# Fitting a helical minibinder to ribosomal protein uS4

How does a small protein grip a surface where positive charges lie among exposed greasy side chains? Charged groups need partners or water, while nonpolar ones favor burial, and a binder must serve both at once. The target here is small ribosomal subunit protein uS4 from the Parcubacteria group, and the binder has 71 residues and two helices. Every structure and binding effect described here is predicted by computation, not measured.

Target sequence: MRVSCKTCRRFNISVCGREKCALRRKPYPPGIHGRDKRRRREGTEYSKQLHEKQVVRFSYGLSEGQFRGYVKRALAGHGGDVIKKLVESLEMRLDNIVYRLGFAPTRAMARQLVAHGHFSVDDKRVFVPSYKVRVGQKISICERSQAKGTFTNLDITLKKQQTPQWLSLDPAKREGMVGALPNIEDMVRLFNIKSIIEYYSR

Starting binder: QEEEELLAKYRKMDEEFDAFYRKNLAEHDKLLKELEASGKASEEDIEDLKRQKRILKEEWADDQEYRRENQ

Edits always refer to the binder, and each trial is made on, and compared with, the best design so far.

## Along both helices

Trial 1. What does E5K/L49V/E59Q do?

Result: It scores far below the starting design, which stays. On helix 2, binder L49 had rested against target F127, and binder E59 had hydrogen-bonded to target Q66 and S130; binder E5, on helix 1, had no steady partner. The variant finds no reliable placement. Removing two negative charges and adding a positive one may suit this basic surface poorly.

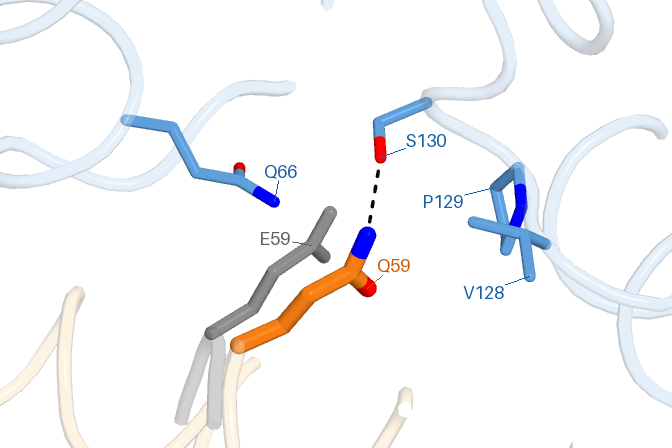
E59Q near target Q66 and S130, with the old side chain gray, the new one orange and target residues blue. Dashes in these pictures mark polar contacts in a single prediction; the text goes by what most predictions agree on, which may be fewer bonds.

Trial 2. How does M13E/Y66W fare?

Result: It is expected to enhance affinity greatly and is carried forward. Binder position 13 trades packing on target F58 for a salt bridge to target R57, which binder D14 gives up, and contact with target M1. Binder W66 offers a broader ring to the same target residues, E64, G65 and R68. The pose also shifts, so neither edit can claim the gain alone.

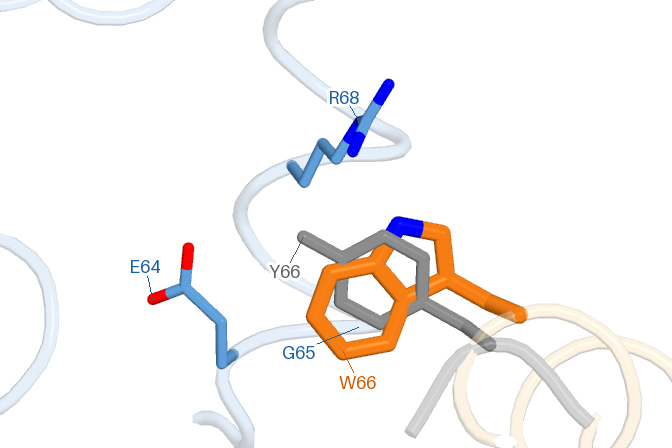
Y66W beside target E64, G65 and R68.

Trial 3. What follows from F20Y/W66L?

Result: The pair scores far below the best design so far and is dropped. Binder F20, on helix 1, had nestled among target R111, Q112, A115 and P129. Tyrosine adds a hydroxyl there, while leucine removes the flat ring at 66. Either might explain why no convincing pose emerges.

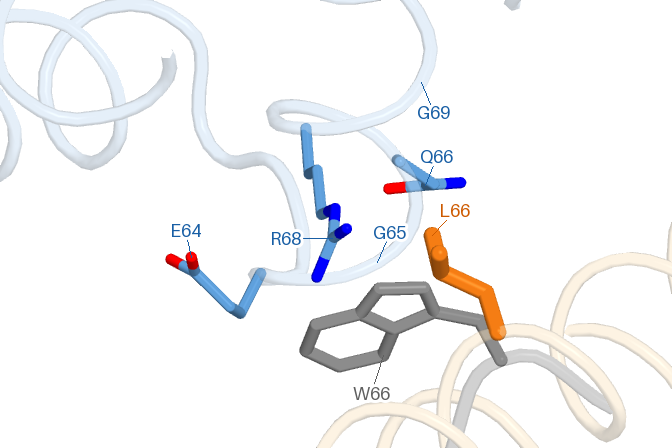
W66L overlaid on the earlier pose, near target E64, G65 and R68.

Trial 4. And Y10E/E13F/F20Y, all on helix 1?

Result: A large reduction in affinity is expected, so it is set aside. In a shifted pose, binder E10 pairs with target K53 but sits near the like-charged target E64, to which the tyrosine had hydrogen-bonded. Binder F13 lies on target F58 and G61, giving up the R57 salt bridge, and binder Y20 retains only target R111.

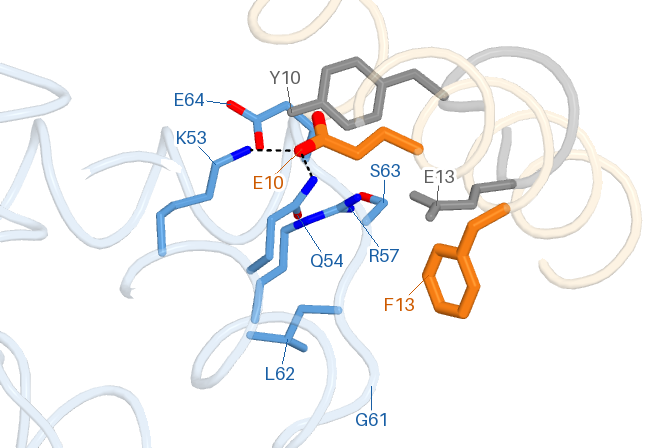
Y10E/E13F among target K53, Q54, R57 and E64.

Trial 5. Where does Y21G/L31M/E59K land?

Result: It scores far below the best design so far and is not kept. Binder Y21 had hydrogen-bonded to target Q66, binder L31 had covered target F127, and binder E59 had bonded to target S130. No dependable pose remains. Glycine tends to loosen helices, and the charge reversal at 59 is another suspect.

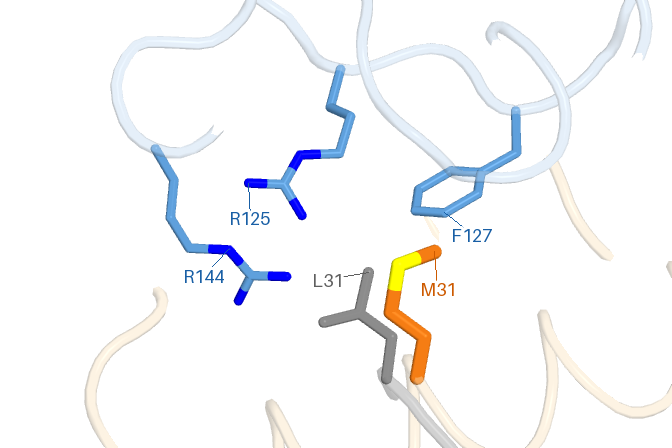
L31M overlaid on the earlier pose, near target R125 and F127.

Trial 6. What comes of F20Y/H28L/W66F?

Result: This set is expected to reduce affinity sharply and is discarded. Binder H28, on helix 1, had leaned on target F127, but the variant cannot be placed with confidence. F20Y has now appeared in three large losses, always with other edits, so the smaller ring at 66 is not necessarily responsible.

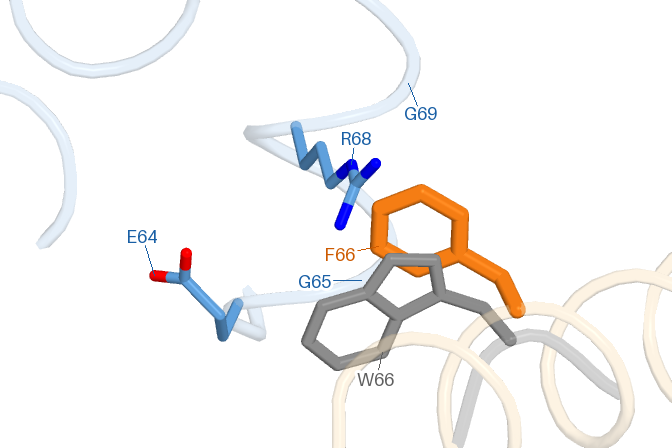
W66F overlaid on the earlier pose, beside target E64, G65 and R68.

## Helix 1 and the target's N-terminus

Trial 7. What happens with E13S/E16D?

Result: The pair scores far below the best design so far, which stands. Binder S13 only grazes target F58, and binder D16 loses its predecessor's faint contact with target M1 and R2. Binder D14 reclaims target R57, suggesting that it matters which acid makes that bridge.

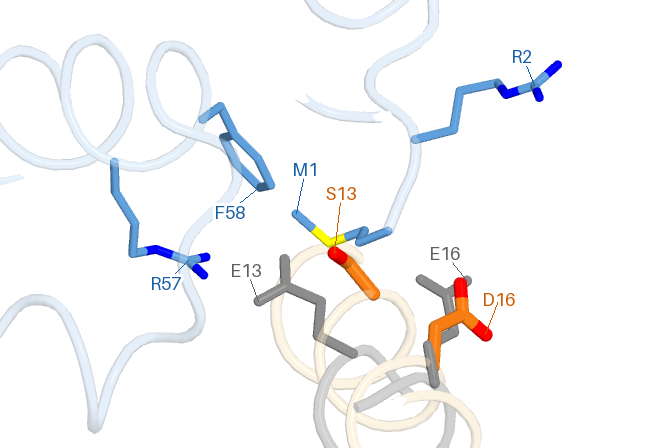
E13S/E16D near target M1, R2, R57 and F58.

Trial 8. On helix 2, what does Q52F/E59Y bring?

Result: Affinity is expected to fall steeply, and the edits are dropped. Binder Q52 had hydrogen-bonded to the backbone of target R125 and F127, which phenylalanine's ring cannot do. The acid at 59 goes too, and no credible pose is found.

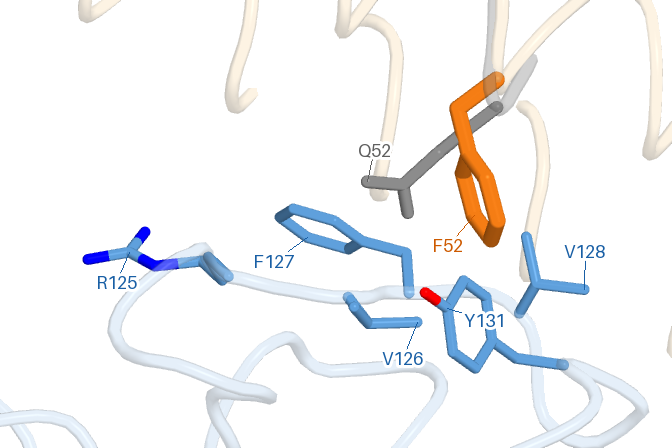
Q52F overlaid on the earlier pose, beside target R125, V126, F127 and V128.

Trial 9. How does E16I/F20L compare?

Result: It scores far below the best design so far and is abandoned. Binder E16 had merely brushed target M1 and R2, whereas binder F20 had packed closely around target A115 and P129. With no trustworthy pose for the variant, contacts cannot identify the cause.

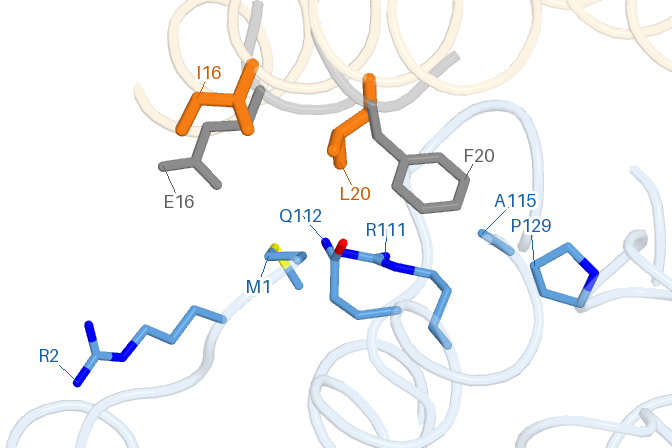
E16I/F20L overlaid on the earlier pose, near target M1, R111, A115 and P129.

Trial 10. What about Q1M/K9F/F17W?

Result: These edits are expected to enhance affinity and are carried forward. Binder M1, in the loop before helix 1, now touches target R10. Binder F9 replaces a lysine that sat near that same arginine and packs on target F58. Binder W17 keeps target M1, L62, S63 and Q66 and adds R111. Less repulsion and more buried surface plausibly work together.

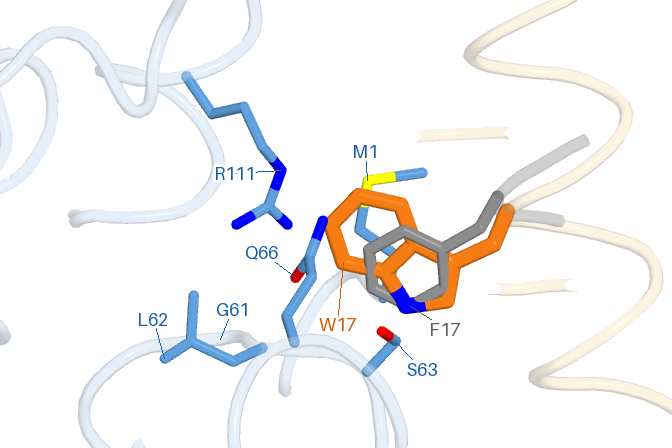
F17W among target M1, L62, S63, Q66 and R111.

## Around target Q66 and A115

Trial 11. What is the effect of N24Q/E27S/D63Y?

Result: It scores level with the best design so far and is not adopted. On helix 1, the longer binder Q24 reaches the backbone of target F127, while binder S27 loses a glancing contact with target H116. On helix 2, binder Y63 packs on target S63 instead of hydrogen-bonding to S63 and G65. Gains and losses may cancel.

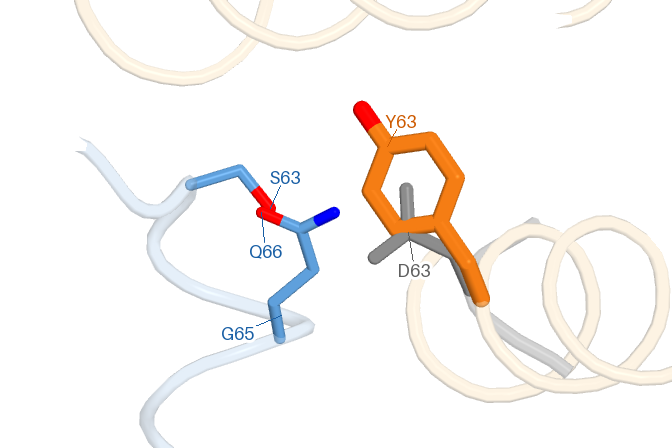
D63Y beside target S63, G65 and Q66.

Trial 12. Where does E16Q/Y21N/N70R leave the design?

Result: Expected affinity hardly moves, so nothing is carried forward. Binder Q16 settles against target M1, binder N21 loses the hydrogen bond to target Q66, and binder position 70, on helix 2, has no steady partner either way. The Y21 bond appears dispensable here.

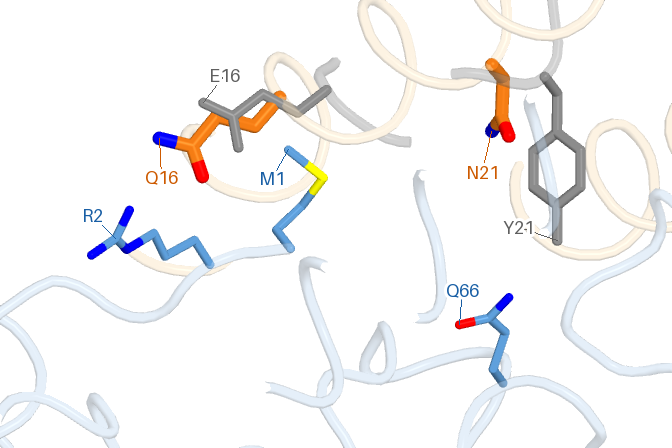
E16Q/Y21N near target M1, R2 and Q66.

Trial 13. What does E16I/F20N/L56F yield?

Result: It scores about even with the best design so far, which stays. Binder I16 and N20 only skim target M1, and on helix 2, binder position 56 moves from target V128 to P129. New contacts with target A115 and H116 may compensate for the missing ring at 20, which is evidently not always required.

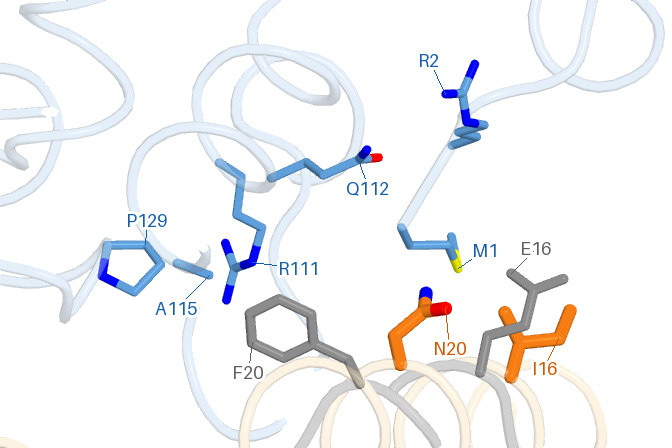
E16I/F20N near target M1, R111, A115 and P129.

Trial 14. How does W17N/E59H/D63Q turn out?

Result: A large drop in affinity is expected, and the set is rejected. It removes the binder's broad ring against target L62 and S63, along with acids that bonded to target S130, S63 and G65. No reliable pose survives. Since D63Y was tolerated, positions 17 and 59 are likelier causes.

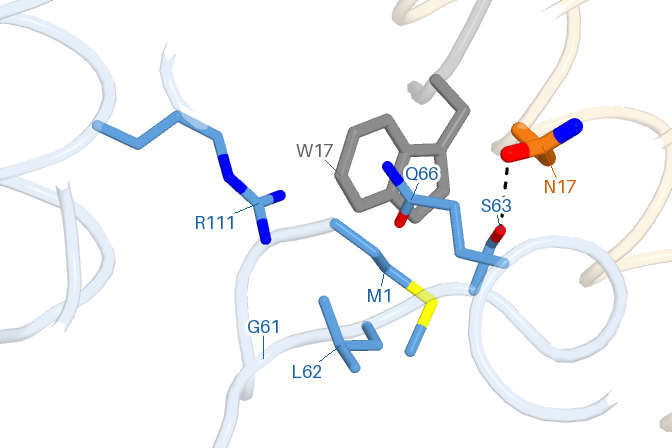
W17N near target L62, S63, Q66 and R111.

## Around target F127 and V128

Trial 15. What does L31S/Q52F/E59K do?

Result: It scores far below the best design so far and goes no further. The binder gives up a leucine on target F127, the glutamine bonded to the neighboring backbone, and the acid at target S130. Its placement becomes uncertain, and the three effects cannot be separated.

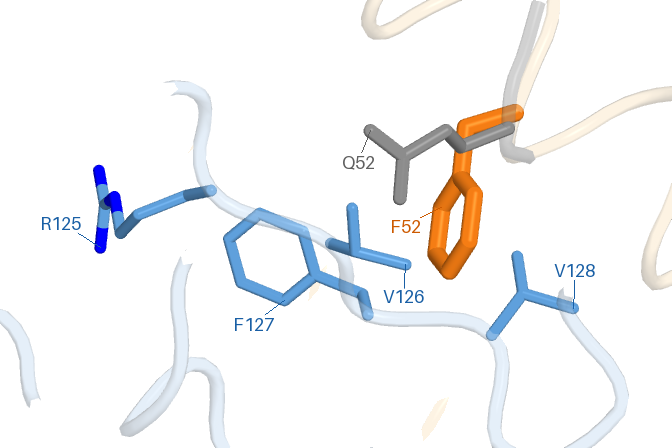
Q52F overlaid on the earlier pose, against target R125, V126, F127 and V128.

Trial 16. And F20Q/L49I/L56E?

Result: This combination is expected to reduce affinity and is left behind. Binder I49 still meets target F127, but binder Q20 has no steady contact and binder E56 hardly reaches target V128 and P129. Because asparagine at 20 was tolerated alongside F56, putting a charge beside these nonpolar residues may be the costlier change.

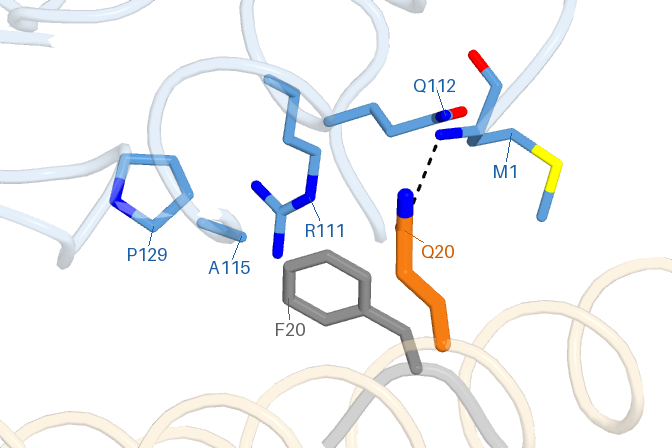
F20Q near target M1, R111, A115 and P129.

Trial 17. What follows from E13M/W17S/N24K?

Result: It scores far below the best design so far and is dropped. The binder loses the acid paired with target R57 and the ring on target L62, while a lysine replaces a light contact with target A115 and H116. The variant has no well-defined pose.

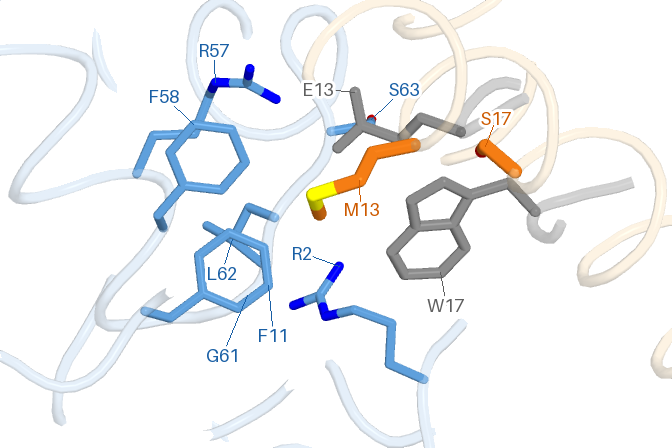
E13M/W17S near target R57, F58, L62 and S63.

Trial 18. How does N24Q/E27L/H28L fare?

Result: It is expected to enhance affinity and is kept. Binder Q24 hydrogen-bonds to the backbone of target A115 and F127, binder L27 brushes both, and binder L28 takes over packing on F127. Elsewhere, binder D62 gains a salt bridge to target R73. N24Q and H28L each appeared earlier without a gain, so the combination seems to matter.

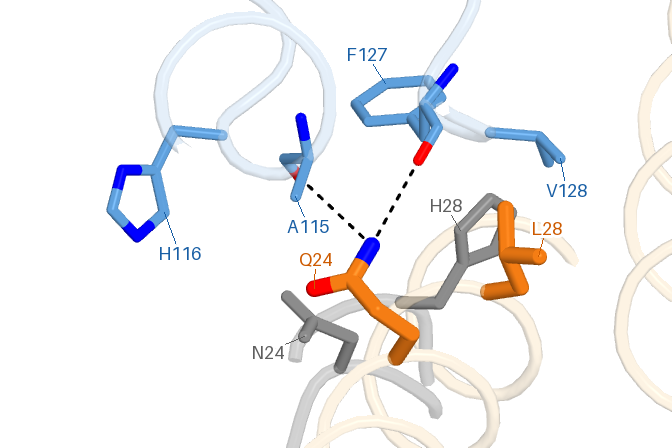
N24Q/H28L beside target A115, H116, F127 and V128.

## What the target wants

The best design overall carries Q1M/K9F/M13E/F17W/N24Q/E27L/H28L/Y66W. It scores far above the start, with a confidently predicted interface.

Final binder: MEEEELLAFYRKEDEEWDAFYRKQLALLDKLLKELEASGKASEEDIEDLKRQKRILKEEWADDQEWRRENQ

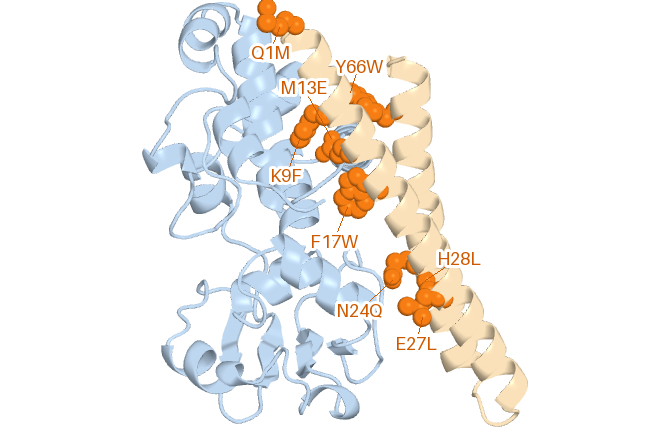
The final complex, with the target pale blue, the binder pale orange and side chains changed from the start as orange spheres.

The predictions favor acids at binder 13, facing target R57, and binder 59, facing target R93 and S130. They favor aromatic rings at binder 9, on target F11 and F58; at binder 17, on target L62, S63 and R111; and at binder 66, on target E64, G65 and R68. Around target F127 and V128, they favor nonpolar side chains at binder 28, 31, 49 and 56, with glutamines at 24 and 52 bonding to the target's backbone.

They disfavor replacing the binder's E13, E59 or Q52, shrinking W17 to a small polar residue, and placing tyrosine at 20 or an acid at 56. Binder positions 21 and 63 look more forgiving. Because every trial combines edits, each preference is an inference.